The target is peptide deformylase from Rhodobacterales, an enzyme that removes the formyl group from newly made proteins. The site is a stretch of beta strands and neighbouring loops, with a little help from a helix, where charged side chains lie among hydrophobic ones.

Target sequence: MAVRPLVLHPDPRLREVCAPVPRGADHAALIADLFETLYAAGGRGLAAPQIGVGVRVFVMDAWWKTGGAAPIAFVNPRIAGRAKAVQIGEEACLSIPGQARRVARPDWVELDWTDAQGATRHDRFAGIEAAIVCHEIDHLDGILILDHPDMPE

Starting minibinder, 64 residues: NRIEEIIKALRKIHIALRQRYEALERAIHNGAEGREELERELAITDAVKETVLDIIYELEEMLQ

All structures and outcomes here are computed predictions, with no experiment behind them. The binder meets the site with helices 1 and 2. Each mutant carries a substitution in the binder and is compared with the running best, initially the starting design. A substitution is carried forward only if its mutant ranks better.

Problem: E50D shortens an acidic side chain on helix 2. Does one methylene group matter?

Solution: The mutant ranks worse. E50 lies against target R124 and forms a salt bridge with it, despite the like charge of nearby D123. With aspartate, no reliable complex is predicted. The charge is unchanged, so glutamate's reach probably matters.

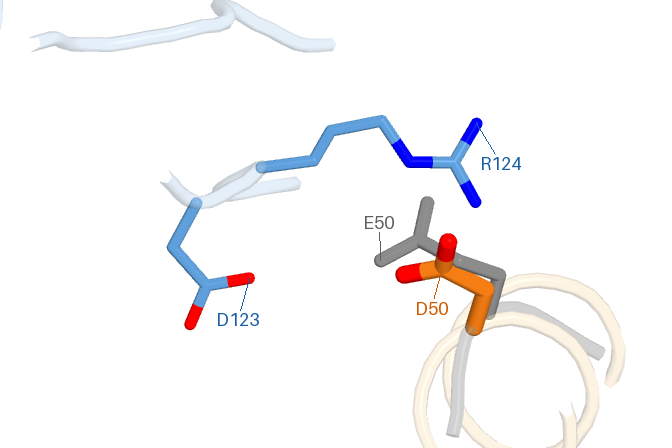
E50D beside target D123 and R124, with the old side chain gray, the new one orange and target residues blue. Here and below, any dashes link polar atoms that lie close in one sampled model; the description keeps to bonds found in a majority of the models.

Problem: What happens when L53Q makes a hydrophobic position on helix 2 polar?

Solution: The ranking is about the same, and leucine stays. L53 rests on target R124 and A126, while glutamine keeps the A126 contact and hydrogen-bonds to the R124 backbone. That bond may offset lost packing, although contacts also shift elsewhere.

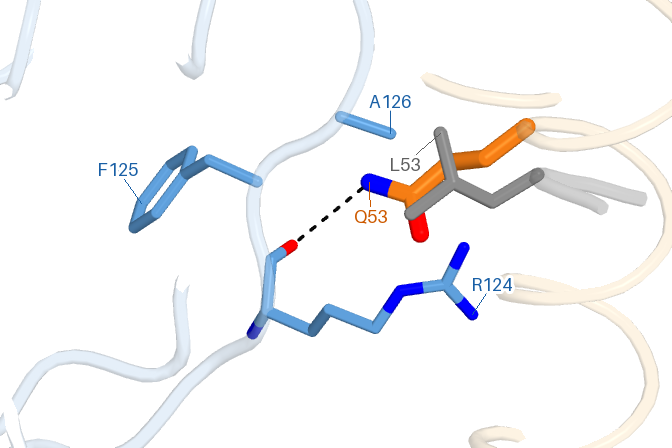
L53Q with target R124, F125 and A126.

Problem: R18M puts a long, uncharged side chain on helix 1. How does it fare?

Solution: It ranks far worse. R18 lies over target I72 and F125 and forms salt bridges with D123 and E129. Methionine could supply packing but cannot pair with acids, which may be why the mutant cannot be placed with confidence.

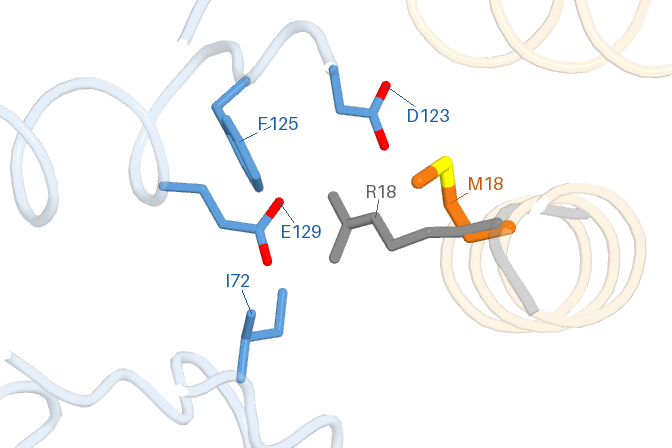
R18M, laid onto the earlier design's pose, with target I72, D123, F125 and E129.

Problem: What does reversing a charge on helix 2 with D54K do?

Solution: The result is far worse. D54 forms a salt bridge with target R124, and the mutant has no dependable binding geometry. Lysine presumably turns attraction into repulsion.

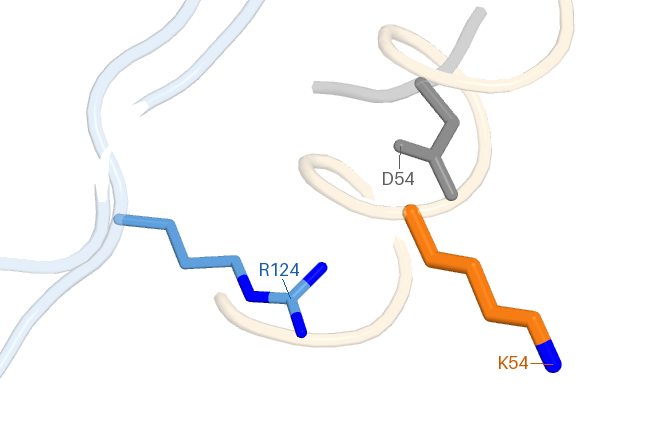
D54K with target R124.

Problem: How does a longer, charged side chain do on helix 2, as in L53R?

Solution: This mutant ranks far worse, and its placement is uncertain. Leucine contacts target R124 and A126. Since glutamine is tolerated here, polarity alone is an unlikely cause; extra bulk or positive charge beside R124 fits better.

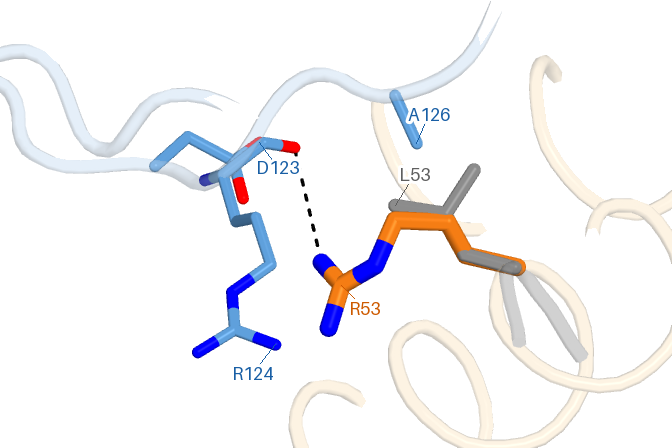
L53R with target D123, R124 and A126.

Problem: Y21K exchanges an aromatic ring on helix 1 for a flexible amine. What follows?

Solution: It ranks far better and becomes the running best. Tyrosine only grazes target H122, whereas lysine hydrogen-bonds to the H122 backbone and lies along D123, forming a salt bridge. Binder R18 gives up its own bridge to D123, while binder R26 gains a hydrogen bond to target Q117. The gain could come from the new contacts, the removal of the ring, or both.

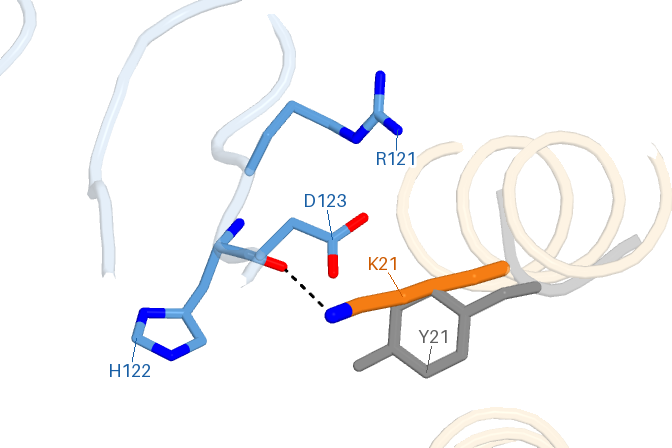
Y21K with target R121, H122 and D123.

Problem: Does E61K, a charge reversal near the end of helix 2, make a difference?

Solution: The mutant ranks better, and E61K is carried forward. Neither side chain holds a steady contact with the target, so contacts do not explain the gain. E61 is near target D107 in the starting design, which leaves longer-range electrostatics as a possibility.

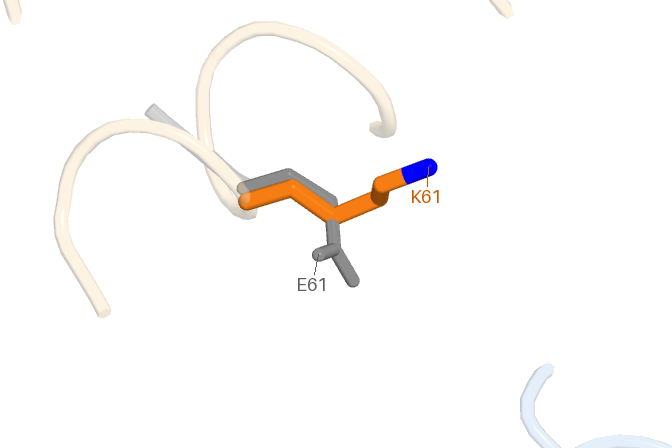
E61K, with no target residue close enough to be drawn.

Problem: What comes of placing a large aromatic ring on helix 1 with R11W?

Solution: It ranks worse. R11 leans on target W63, and tryptophan touches both W63 and E129. Farther along the helix, however, binder R26 loses its links to target D115 and Q117, suggesting that the ring disturbs how the helix sits.

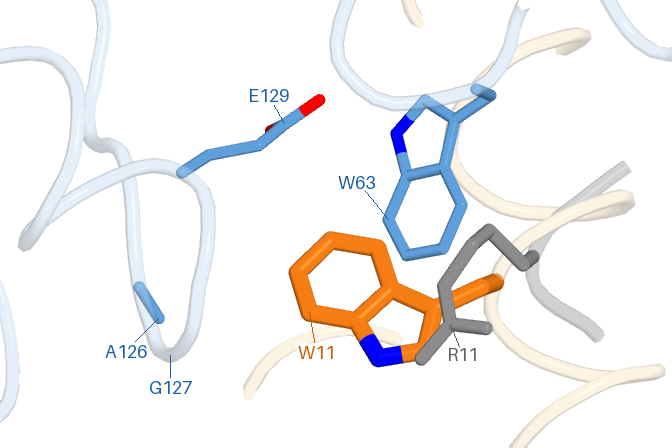
R11W with target W63, A126, G127 and E129.

Problem: R18V introduces a short, branched side chain. Where does this mutant land?

Solution: Far worse than the running best, with no trustworthy predicted complex. R18 now covers target I72 and F125 and pairs with E129. Valine lacks the charge and is probably too short to reproduce the packing.

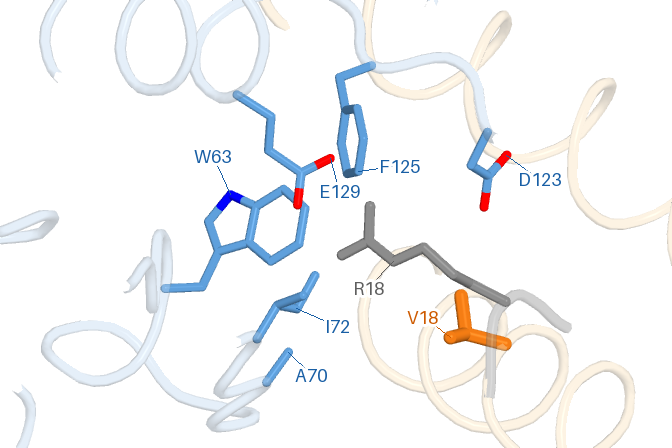
R18V with target residues including I72, F125 and E129.

Problem: How does R11M, which keeps a flexible chain but removes its charge, compare?

Solution: It ranks far worse. Methionine contacts target W63 just as arginine does, and the small shifts elsewhere do not account for the drop. A cation–pi interaction between arginine and the W63 ring is one possible reason, since neither methionine nor tryptophan supplies the cation.

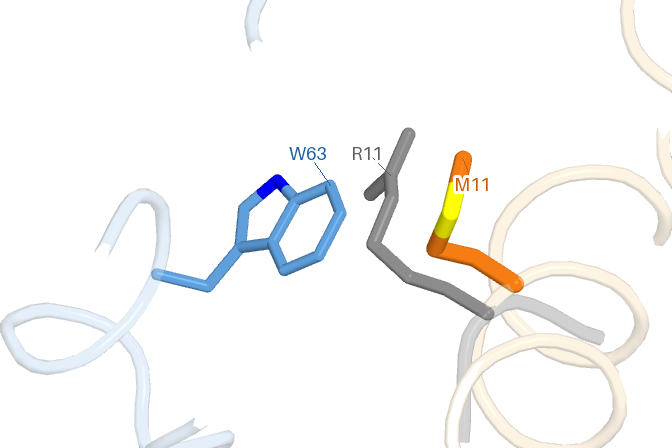
R11M with target W63.

Problem: What is the effect of R26Y, toward the far end of helix 1?

Solution: The ranking hardly moves, so arginine remains. R26 forms a salt bridge with target D115 and a hydrogen bond to Q117, but also sits near positively charged R121. Tyrosine merely brushes R121. Relief from repulsion may balance the lost bonds.

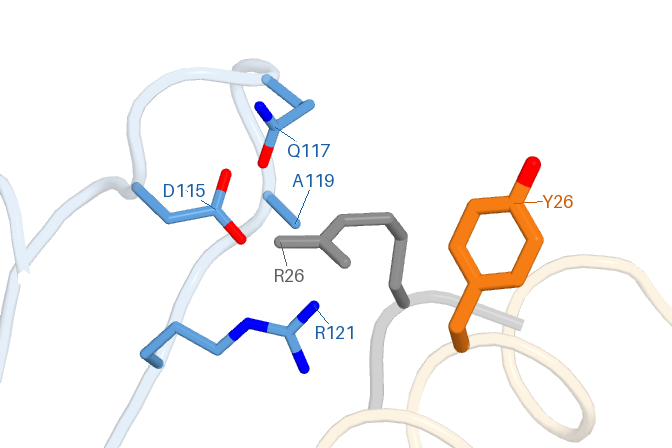
R26Y with target D115, Q117, A119 and R121.

Problem: What if K21S trims the lysine on helix 1 to a small polar residue?

Solution: The mutant ranks about the same, and lysine is retained. Serine loses the bonds to target H122 and D123 and scarcely reaches R121, but binder R18 recovers its salt bridge with D123. That may compensate, and it may be that much of the Y21K gain comes from removing tyrosine.

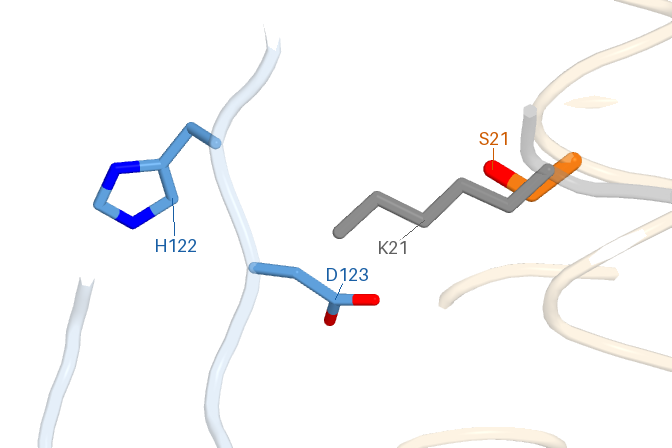
K21S with target H122 and D123.

Problem: K49Y replaces an amine on helix 2 with a phenol. How does it rank?

Solution: Far worse. The salt bridge from K49 to target D123 gives way to a hydrogen bond and packing, and binder K21 loses its bond to the target H122 backbone. Although binder R18 regains D123, a positive charge at position 49 seems valuable, perhaps because binder D46 and E50 also crowd that acid.

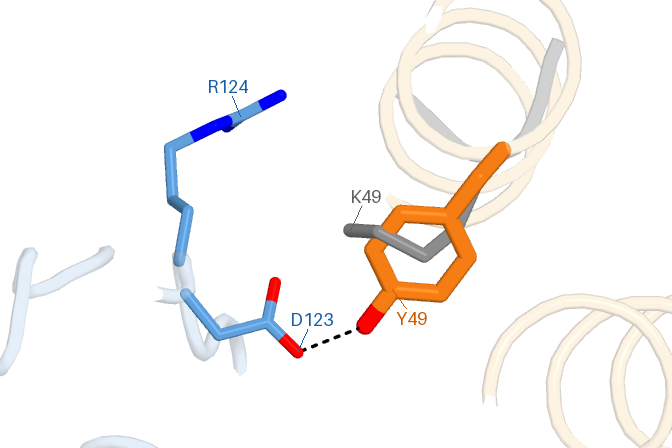
K49Y with target D123 and R124.

Problem: Does ring size matter on helix 2, as tested by Y57H?

Solution: The ranking is essentially unchanged, and the substitution is not kept. Tyrosine touches target D107 and hydrogen-bonds to it, while histidine keeps only the packing. The hydrogen bond therefore appears to contribute little.

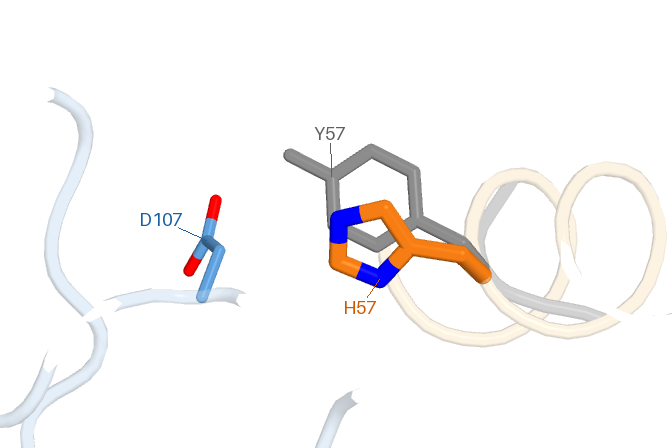
Y57H with target D107.

Problem: How does R18Y, with its broad ring and polar tip, perform?

Solution: It ranks far worse, with no convincing placement on the target. Tyrosine might in principle cover target I72 and F125 as arginine does, but it is rigid and cannot replace the salt bridge to E129. Shape and charge may both count against it.

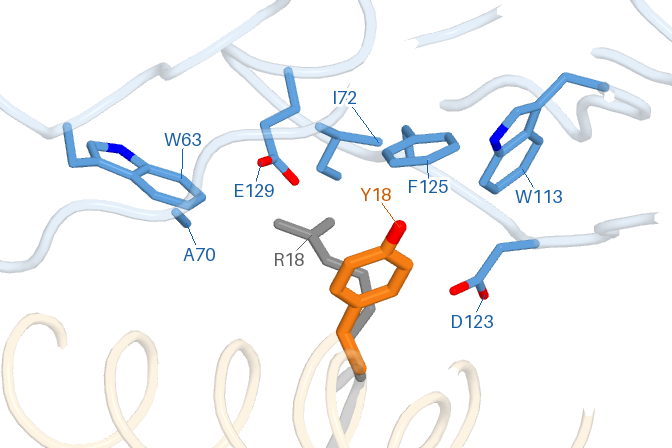
R18Y, laid onto the earlier design's pose, with target residues including I72, F125 and E129.

Problem: I15L moves the branch point of a side chain on helix 1. What changes?

Solution: The mutant comes out roughly level, so isoleucine stays. Both residues nestle against target W63 and A70, suggesting that this patch accepts either hydrophobic shape.

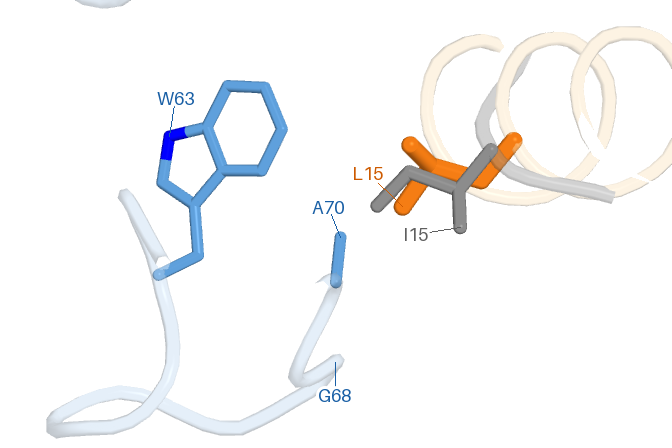
I15L with target W63, G68 and A70.

Problem: What happens when Y57M replaces a ring with a flexible, nonpolar chain?

Solution: The mutant ranks better and takes over as running best. Methionine leaves target D107, tyrosine's partner, and settles against W108 and A126, a plausible home for a hydrophobic chain. Binder L53 also gains contact with target R124, but it does so in Y57H without benefit, so methionine's own packing is the likelier cause.

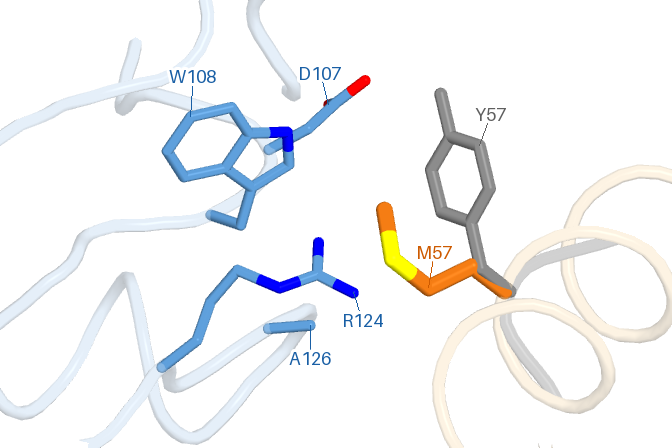
Y57M with target D107, W108, R124 and A126.

Problem: H29E adds an acid near the end of helix 1. What is the result?

Solution: It ranks better, and H29E joins the running best. Histidine rests against target A119, whereas glutamate forms a salt bridge with R121. Complementing that positive charge appears to be worth more than the packing given up.

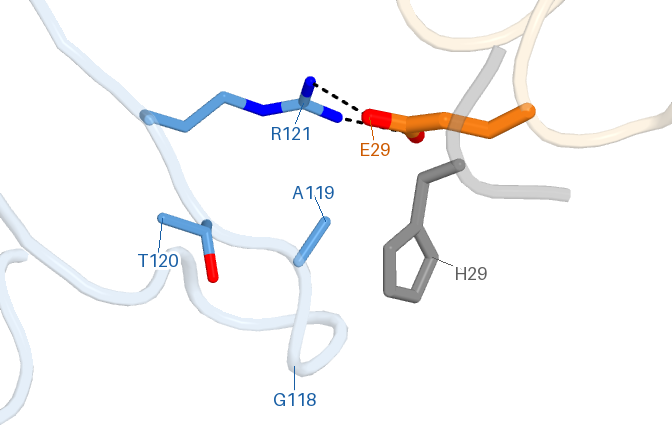
H29E with target G118, A119, T120 and R121.

Problem: How does the short, neutral amide of R18N compare with arginine?

Solution: The mutant ranks far worse. Asparagine only skims target D123, losing both the packing on I72 and F125 and the salt bridge with E129. Together with methionine, valine and tyrosine, it suggests that this position needs length and positive charge in the same side chain.

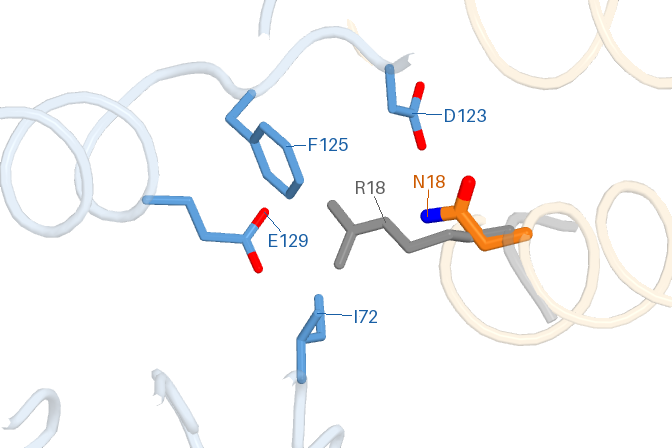
R18N with target I72, D123, F125 and E129.

The best design overall is Y21K/H29E/Y57M/E61K. It ranks far better than the start, and its interface is predicted with confidence.

Final sequence: NRIEEIIKALRKIHIALRQRKEALERAIENGAEGREELERELAITDAVKETVLDIIMELEKMLQ

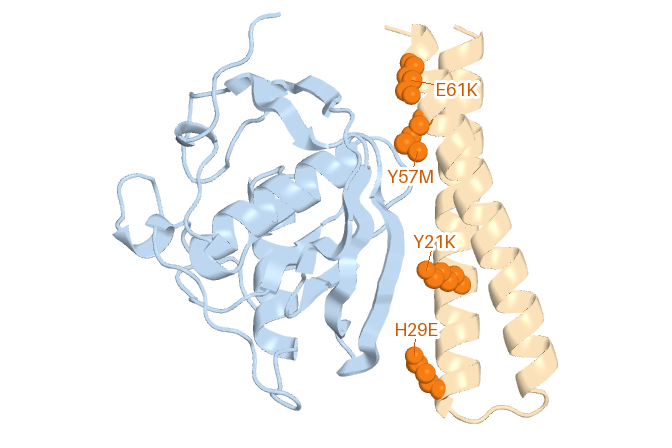
The whole final complex, with the target pale blue, the binder pale orange and the Y21K/H29E/Y57M/E61K side chains as orange spheres.

On helix 1, the predictions favor arginine at position 18, reaching across target I72 and F125 to E129, and arginine at 11, against target W63. Position 15 accepts isoleucine or leucine. Position 21 does about as well with serine as with lysine, which ranks far above tyrosine, and position 26 tolerates arginine or tyrosine. Glutamate is favored at 29, where it joins binder E25 in pairing with target R121.

On helix 2, the predictions favor charges that complement the target strand: K49 for target D123, and E50 and D54 for target R124. Position 53 takes neutral leucine or glutamine, and methionine at 57 reaches target W108 and A126. Lysine is preferred to glutamate at 61, though it has no steady partner.

For predicted binding to this target, the changes to avoid are removing the positive charge at binder positions 11, 18 or 49, shortening the acid at 50, and placing a positive side chain at 53 or 54, next to target R124.